# Designing a minibinder against a bacterial DUF488 protein

A loop tryptophan, with an arginine two positions away on either side, marks the site on our target, a bacterial DUF488 domain-containing protein. The binder is a helical miniprotein of 74 residues.

Target sequence: MAQHVHIKRAYEQADDADGYRVLIDRLWPRGVSKEDLPYDEWSKDLAPSPALRKWFGHKAENWAHFRDSYESELRTPEQKDRMRTLIKAAGGQKITLVYGAKDPDHNHALILAAELNRLY

Starting binder: QKIEISEEELEEVVKKLTDDEEQRESYREFFREYIKEFKNIGSLKEFAELYADADDEVDEVMIEFAKWLLKQQQ

Modelled complex:
């Protein structure tokens, strides 16, 4: 199946092919100007909770527990409603989730993209 | 010992991080929620020490904030 939702690090160059760009961090990525980080939506409420963020610290040994916890946060009715609203706002465009985390294999954007793709 | 921050202290740290008001508001919202996750000064110290070597730009902001906040509690 074609993937509808992709991820791109905030420090990579924006491209027209990105479609609907959604910033999914609660904090603005440090060191990038507003002109260099175009987005259509800043969806702070879909980011991991402060408690989960505090605990994770982007350490690889914490990844499995973080993934399971964030998946659980996203699967609540309220968060599912937010995800469906996001998909509707994209209007059939490809969605690109923009994130600041350095680790390409252990970040919340991977999890959120997977959950969003499950809703198509 | 509860961790508290005045609005004046919050503005001081936020102004150091960025000149952009929308970015400042995201830092304010996060920091207000984030301090609630620390039961006391001891837990804030533990966090700052455990994650002191973080090399992610987002984690660096959280660590800098925690260290700054500890200084304000003295």
């Amino acid at each position: 199946m074609a993937q509808h939702v992709h991820i791109k690090r905030a420090y990579e160059q924006a491209d027209d092919a990105d479609g609907y760009r959604v910033l999914i961090d609660r904090l603005w990525p440090r060191g990038v100007s507003k002109e260099d980080l175009p987005y259509d939506e800043w969806s702070k409420d879909l980011a991991p909770s402060p408690a989960l963020r505090k605990w994770f610290g982007h350490k690889a040994e914490n990844w499995a527990h973080f993934r399971d916890s964030y998946e659980s946060e996203l699967r609540t009715p309220e968060q599912k409603d937010r995800m469906r609203t996001l998909i509707k706002a994209a209007g059939g465009q490809k969605i690109t989730l923009v994130y600041g985390a350095k680790d390409p294999d252990h970040n919340h954007a991977l999890i959120l993209a997977a959950e969003l793709n499950r809703l198509y | 010992q509860k961790i508290e921050i005045s609005e004046e202290e919050l503005e001081e740290v936020v102004k150091k991080l960025t000149d952009d008001e929308e970015q400042r508001e995201s830092y304010r919202e996060f920091f207000r929620e984030y301090i609630k996750e620390f039961k006391n000064i001891g837990s804030l110290k533990e966090f700052a020490e455990l994650y002191a070597d973080a090399d992610d730009e987002v984690d660096e902001v959280m660590i800098e904030f925690a260290k700054w906040l500890l200084k304000q509690q003295q």

All structures here are computed, and each mutation's effect is inferred from the predicted interface rather than measured. Mutations always refer to the binder. Each trial alters the template, the best design so far, and its mutations are carried forward only if the prediction improves.

Trial 1. Applied to the starting binder, p.Glu22Lys + p.Gln23Lys yields a looser predicted binder. In helix 2, Glu22 forms a salt bridge with target Lys34, hydrogen-bonds to target Tyr39 and touches target Trp42, while Gln23 rests on target Trp28. The variant cannot be placed reliably, but two new positive charges near a target lysine plausibly repel it.

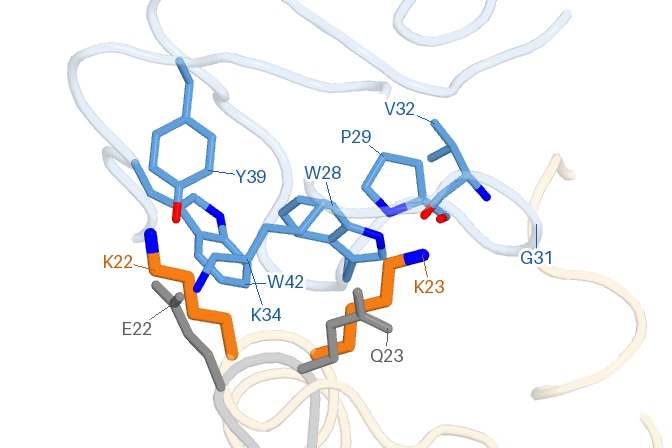
The p.Glu22Lys + p.Gln23Lys variant is laid onto the template's pose near target Trp28, Lys34 and Tyr39, with old side chains gray, new ones orange and target residues blue. Dashes in these pictures mark polar contacts in a single prediction; the description keeps to bonds found in a majority of the models.

Trial 2. With p.Leu17Asp + p.Asp59Leu + p.Glu64Gln, the binder is predicted to underperform the template. Asp59 and Glu64 in helix 4 pair with target Arg53 and Arg30 respectively, and Leu17 grazes the latter. No dependable pose emerges, though giving up both salt bridges is a likely cost.

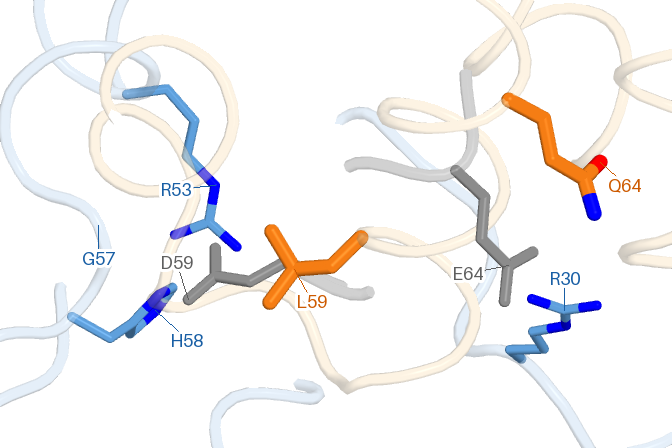
Overlaid on the template's pose, p.Asp59Leu + p.Glu64Gln appears beside target Arg30, Arg53 and His58.

Trial 3. For p.Glu29Met + p.Phe47Gln + p.Glu57Lys, the computed binding verdict is unfavorable. The template pairs Glu29 with target Lys44 and Glu57 with target Arg9, while Phe47 lies against target Lys54. The new contacts are uncertain, but removing one acid and reversing another probably suits this basic surface poorly.

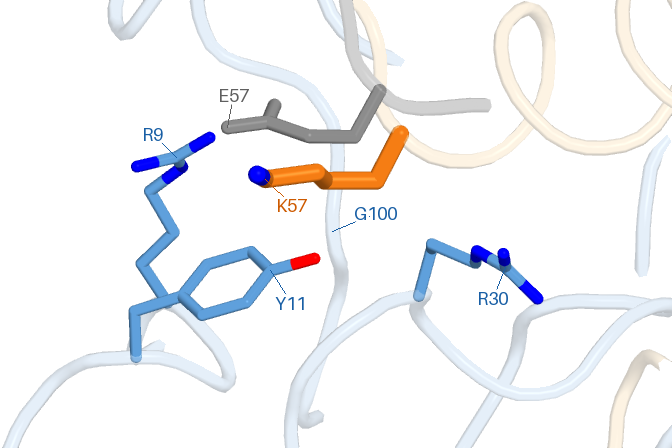
Target Arg9, Tyr11 and Arg30 are drawn around p.Glu57Lys.

Trial 4. Carrying p.Glu29Gln + p.Val61Trp, the design is expected to bind more loosely. Glutamine cannot keep the salt bridge to target Lys44, and tryptophan may crowd target Arg30, where the compact Val61 sits. Without a trustworthy pose, both explanations remain tentative.

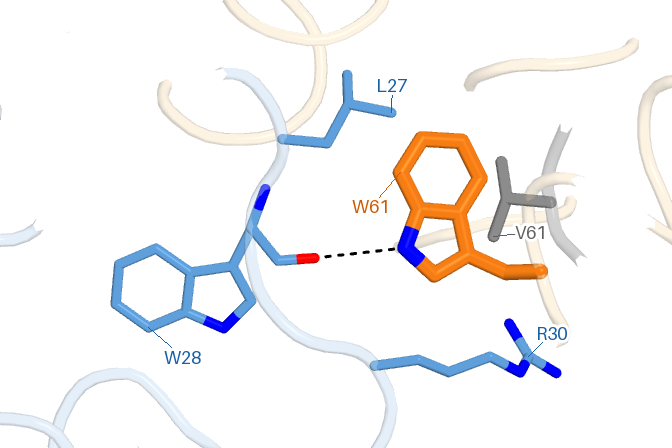
The p.Val61Trp mutation is shown with target Leu27, Trp28 and Arg30.

Trial 5. Introducing p.Ser26Trp + p.Tyr27Glu + p.Asp55Gln gives a looser binder in the prediction. Ser26 touches target Trp42, Tyr27 covers target Leu27, and Asp55 only brushes target Lys102. The variant's placement is unresolved, but a charge makes a poor substitute for a ring against leucine.

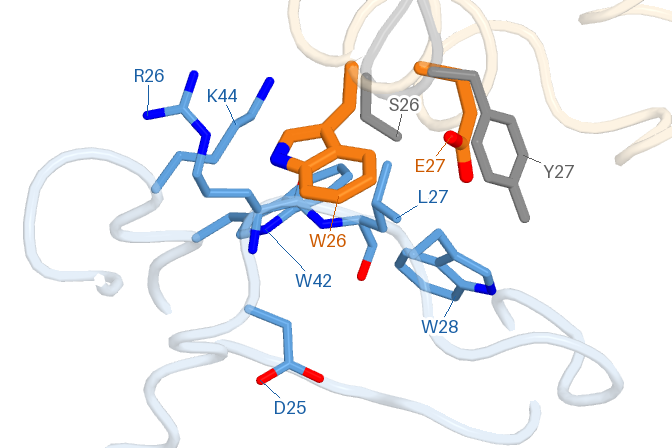
Laid onto the template's pose, p.Ser26Trp + p.Tyr27Glu appears near target Leu27, Trp28 and Trp42.

Trial 6. With p.Leu17Phe + p.Val58Glu, the binder is predicted to outperform the template. Phe17 in helix 1 packs against target Arg30, which leucine hardly reaches. Glu58 in helix 4 keeps valine's contact with target Arg53, adds a salt bridge to it and touches target Leu27. Elsewhere, binder Ser26 gains a hydrogen bond to the backbone of target Trp28, and binder Asp53 loses its salt bridge to target Lys59. Arginine's flat, charged tip suits both rings and acids, so either mutation could be responsible. Both enter the template.

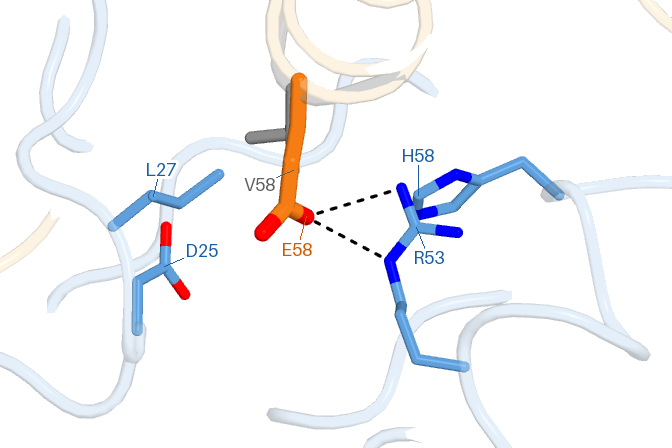
Target Leu27, Arg53 and His58 are drawn around p.Val58Glu.

Trial 7. For p.Glu22Leu + p.Ser26Ile, the computed verdict is strongly unfavorable. Leucine cannot reproduce Glu22's polar bonds to target Lys34 and Tyr39, and branched isoleucine may be too bulky beside target Trp42. No reliable pose is available to check this.

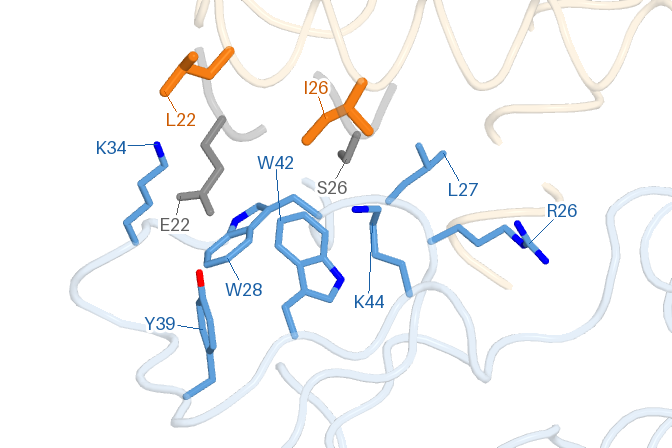
The p.Glu22Leu + p.Ser26Ile pair is shown with target Lys34, Tyr39 and Trp42.

Trial 8. Carrying p.Arg24Ile + p.Glu37Val + p.Leu69Ala, the design is expected to bind much like the template. Positions 24 and 69 have no lasting target contact before or after. Val37 packs against target Pro50, Ala51 and Lys54 without Glu37's backbone hydrogen bond, suggesting that this position does not need a charge. The template stays unchanged.

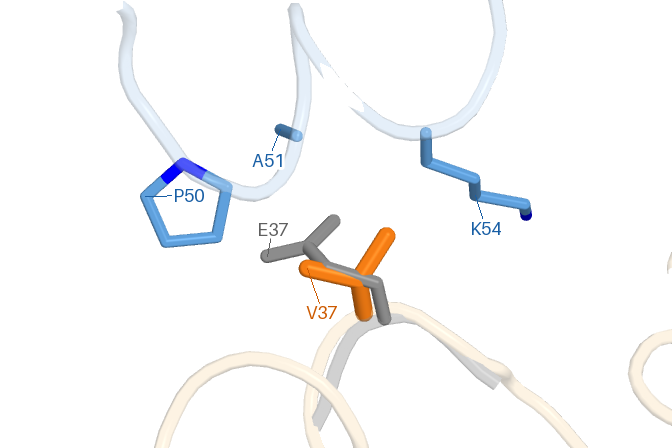
Target Pro50, Ala51 and Lys54 are drawn around p.Glu37Val.

Trial 9. Applying p.Phe17Trp + p.Ser26Leu + p.Asp59Thr yields a much looser predicted binder. Threonine removes the charge that Asp59 offers target Arg53, while the larger residues at 17 and 26 may crowd target Arg30 and Trp42. The new contacts cannot be established.

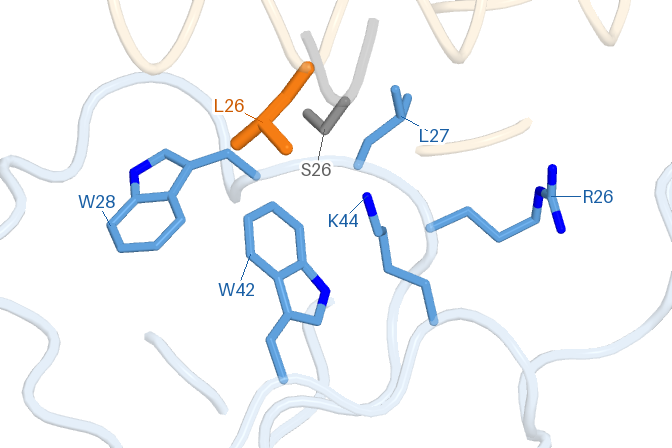
The p.Ser26Leu mutation appears with target Trp28, Trp42 and Lys44.

Trial 10. With p.Glu22Gln + p.Phe38Lys + p.Phe47Trp, the binder is predicted to underperform the template. Gln22 hydrogen-bonds to target Lys34 and Tyr39, but the salt bridge is gone. Both phenylalanines lie against target Lys54, whereas neither replacement keeps a steady contact. Lysine's long hydrocarbon stem is a useful packing surface, and uncovering it probably contributes.

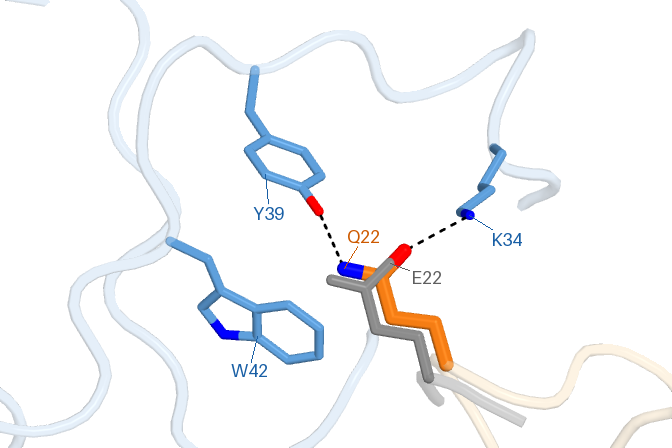
Target Lys34, Tyr39 and Trp42 are drawn around p.Glu22Gln.

Trial 11. For p.Tyr27Trp + p.Phe30Glu + p.Phe38Asp, the computed verdict is strongly unfavorable. Tyr27 and Phe30 in helix 2 cover target Leu27, and Phe38 meets target Lys54. The variant finds no convincing pose, perhaps because two packing rings become acids while the third grows.

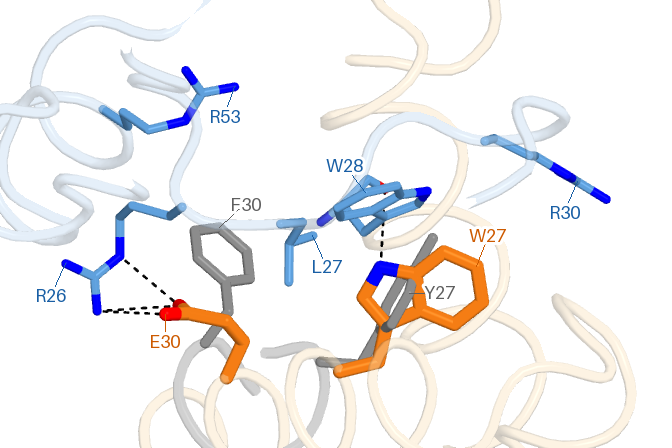
The p.Tyr27Trp + p.Phe30Glu pair is shown with target Arg26, Leu27 and Trp28.

Trial 12. Carrying p.Glu37Arg + p.Asp56Phe + p.Met62Asn, the design is expected to bind far more loosely. Loop residue Asp56 touches target His58 and hydrogen-bonds to the backbone of target Lys102, a polar role ill suited to phenylalanine. Arg37 would bring positive charge toward target Lys54, and Asn62 offers target Arg53 less packing surface. With the pose uncertain, any of these could matter.

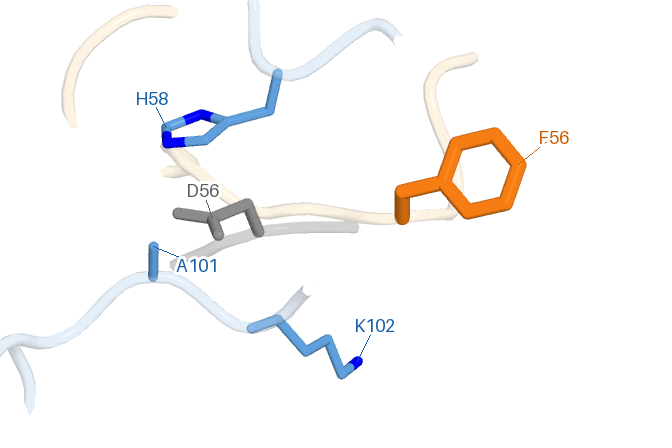
Overlaid on the template's pose, p.Asp56Phe appears beside target His58, Ala101 and Lys102.

Trial 13. Introducing p.Asp56Asn + p.Glu58Asp + p.Asp59Gln gives a much looser binder in the prediction. Each exchange looks conservative, yet together they neutralize two acids and shorten a third around target Arg53 and His58. Charge and reach probably count here, although the variant cannot be positioned with confidence.

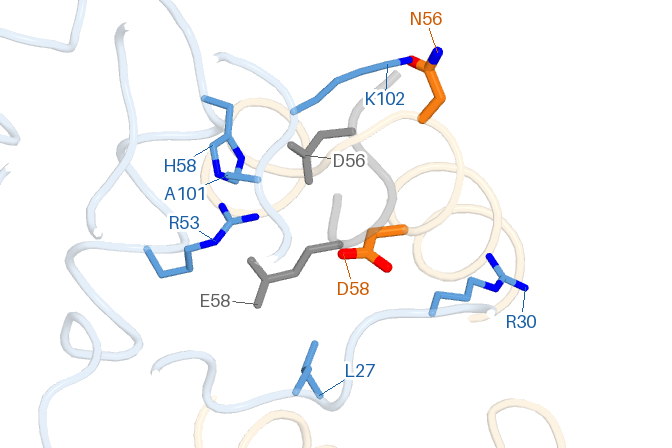
Laid onto the template's pose, p.Asp56Asn + p.Glu58Asp appears near target Arg53, His58 and Lys102.

Trial 14. With p.Glu22Tyr + p.Tyr27Trp + p.Asp56Gln, the binder is predicted to fall far below the template. The mutations remove the acid facing target Lys34, enlarge the ring on target Leu27 and alter the hydrogen-bond partner of target Lys102. No clear pose results, and their effects cannot be separated.

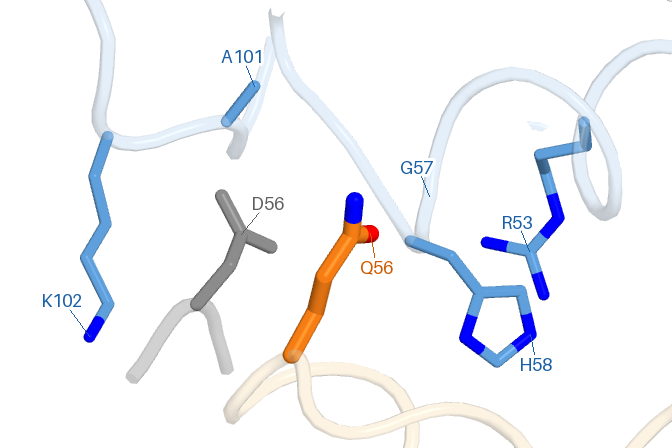
Target His58, Ala101 and Lys102 are drawn around p.Asp56Gln.

Trial 15. For p.Val13Phe + p.Gln23Glu + p.Glu57Asp, the computed verdict is neutral. Position 13 stays off the interface, and Glu23 keeps the contact with target Trp28 while adding target Lys34. Asp57 trades a salt bridge with target Arg9 for one with target Lys102 and hydrogen-bonds to target Tyr11. The exchanges seem to balance, and the template is retained.

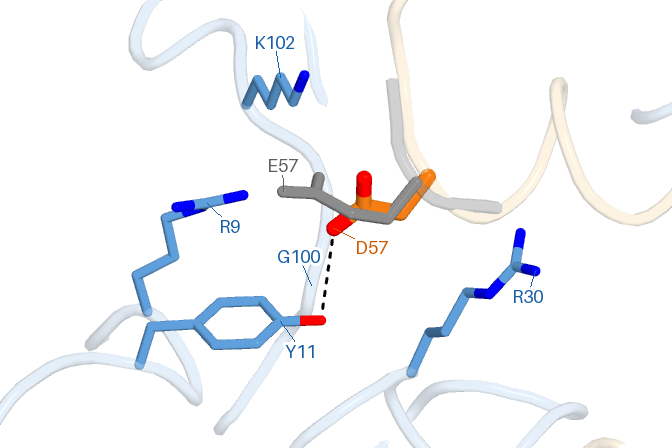
The p.Glu57Asp mutation is shown with target Arg9, Tyr11 and Lys102.

Trial 16. Carrying p.Glu33Leu + p.Asp59Leu + p.Met62Trp, the design is expected to bind far more loosely. Glu33 touches target Pro50, while Asp59 bonds to target Arg53 and His58 in ways leucine cannot. Trp62 may also crowd that arginine, though the new arrangement is unresolved.

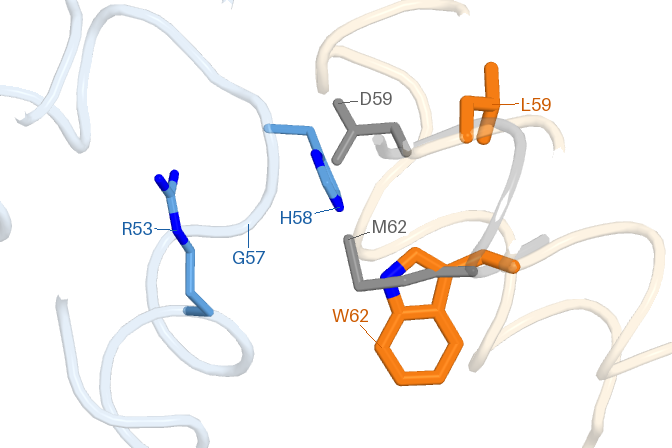
Target Arg53, Gly57 and His58 are drawn around p.Asp59Leu + p.Met62Trp.

Trial 17. Applying p.Ser26Trp + p.Glu37Ile + p.Glu57Gln yields a looser predicted binder. Trp26 spreads across target Trp28, Lys34 and Trp42, while binder Asp20 loses its salt bridge to that lysine. Ile37 lacks the backbone hydrogen bond to target Lys54, and Gln57 leaves target Arg9 for the target loop from Trp28 to Arg30. The added packing apparently fails to repay the lost polar bonds.

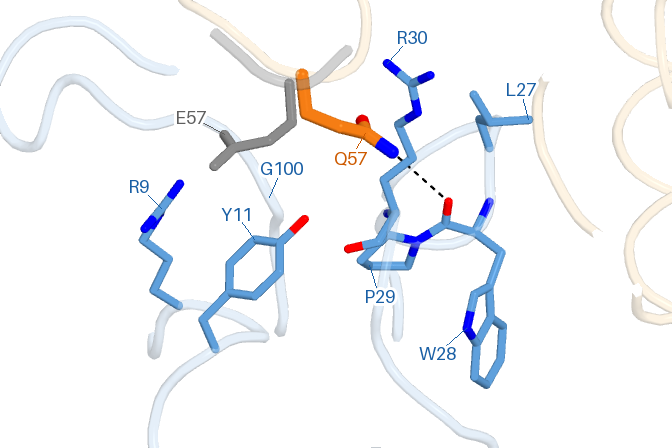
The p.Glu57Gln mutation appears with target Arg9, Trp28, Pro29 and Arg30.

Trial 18. With p.Ser26Ala + p.Tyr34Phe + p.Met62Leu, the binder is predicted to outperform the template. The three positions still touch target Trp42, Lys54 and Arg53 respectively. Ser26's hydrogen bond and binder Glu29's salt bridge disappear, so the contacts do not explain the gain. Shedding two hydroxyls may make burial cheaper, and alanine favors a helix more than serine does. All three mutations enter the template.

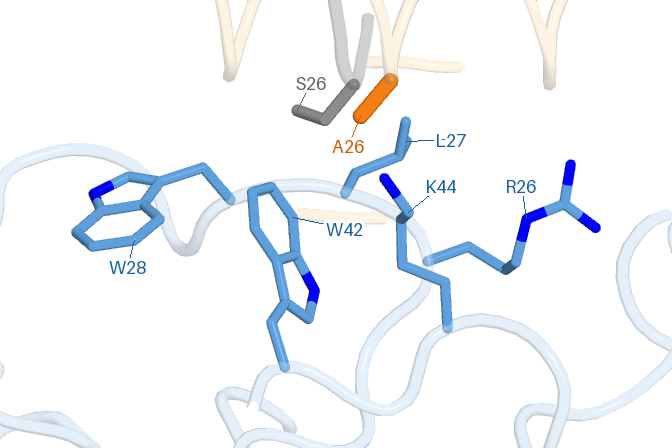
Target Trp28, Trp42 and Lys44 are drawn around p.Ser26Ala.

Trial 19. For p.Asp20Glu + p.Glu22Arg + p.Glu57Phe, the computed verdict is strongly unfavorable. In the template, Asp20 and Glu22 both form salt bridges with target Lys34. Now Glu20 scarcely reaches it, and Arg22 puts a like charge beside it. Phe57 gains packing against target Trp28, Pro29 and Arg30, apparently too little to compensate.

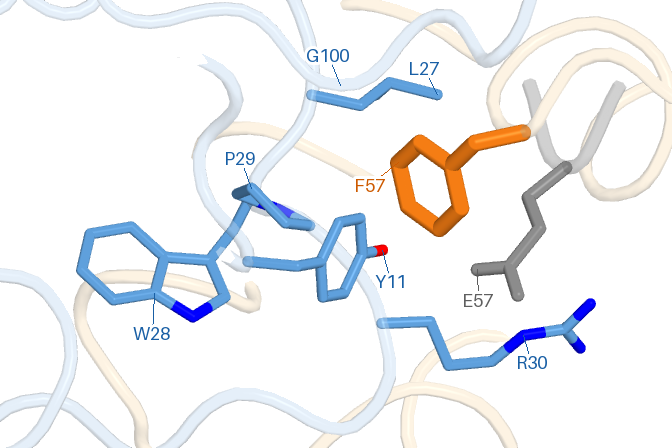
The p.Glu57Phe mutation is shown with target Trp28, Pro29 and Arg30.

The best design comes from trial 18 and carries p.Leu17Phe + p.Ser26Ala + p.Tyr34Phe + p.Val58Glu + p.Met62Leu. Its predicted binding is far better than that of the starting binder, with moderate confidence in the interface.

Final binder: QKIEISEEELEEVVKKFTDDEEQREAYREFFREFIKEFKNIGSLKEFAELYADADDEEDEVLIEFAKWLLKQQQ

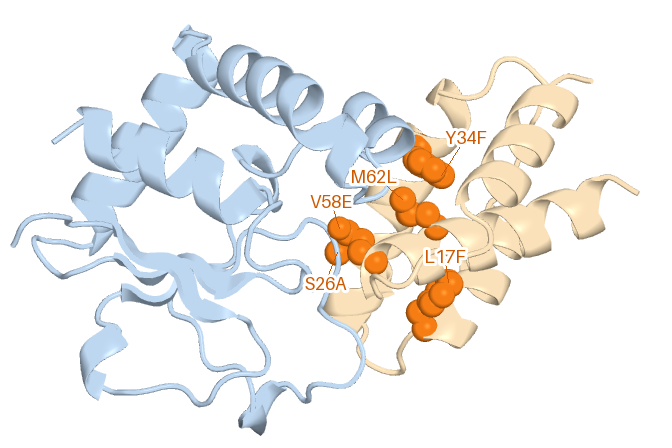
The final complex shows the target in pale blue, the binder in pale orange and side chains that differ from the start as orange spheres.

Because every trial combines mutations, the preferences of single positions are inferences. The predictions favor acids facing the target's basic patches: binder Asp20 and Glu22 at target Lys34, Glu58 at target Arg53, and Asp56 and Asp59 around target His58. Binder Glu33 and Glu64 add salt bridges to target Arg26 and Arg30.

Among these charges, the predictions favor well-fitted hydrophobic side chains: binder Phe17 on target Arg30, Tyr27 and Phe30 on target Leu27, and phenylalanines 34, 38 and 47 around target Lys54. A small residue suits binder position 26 against target Trp42, and leucine suits position 62 against target Arg53. They disfavor positive charge near target Lys34, loss of the acids at binder positions 22, 56 and 59, bulk at 26, and charged replacements for the packing rings.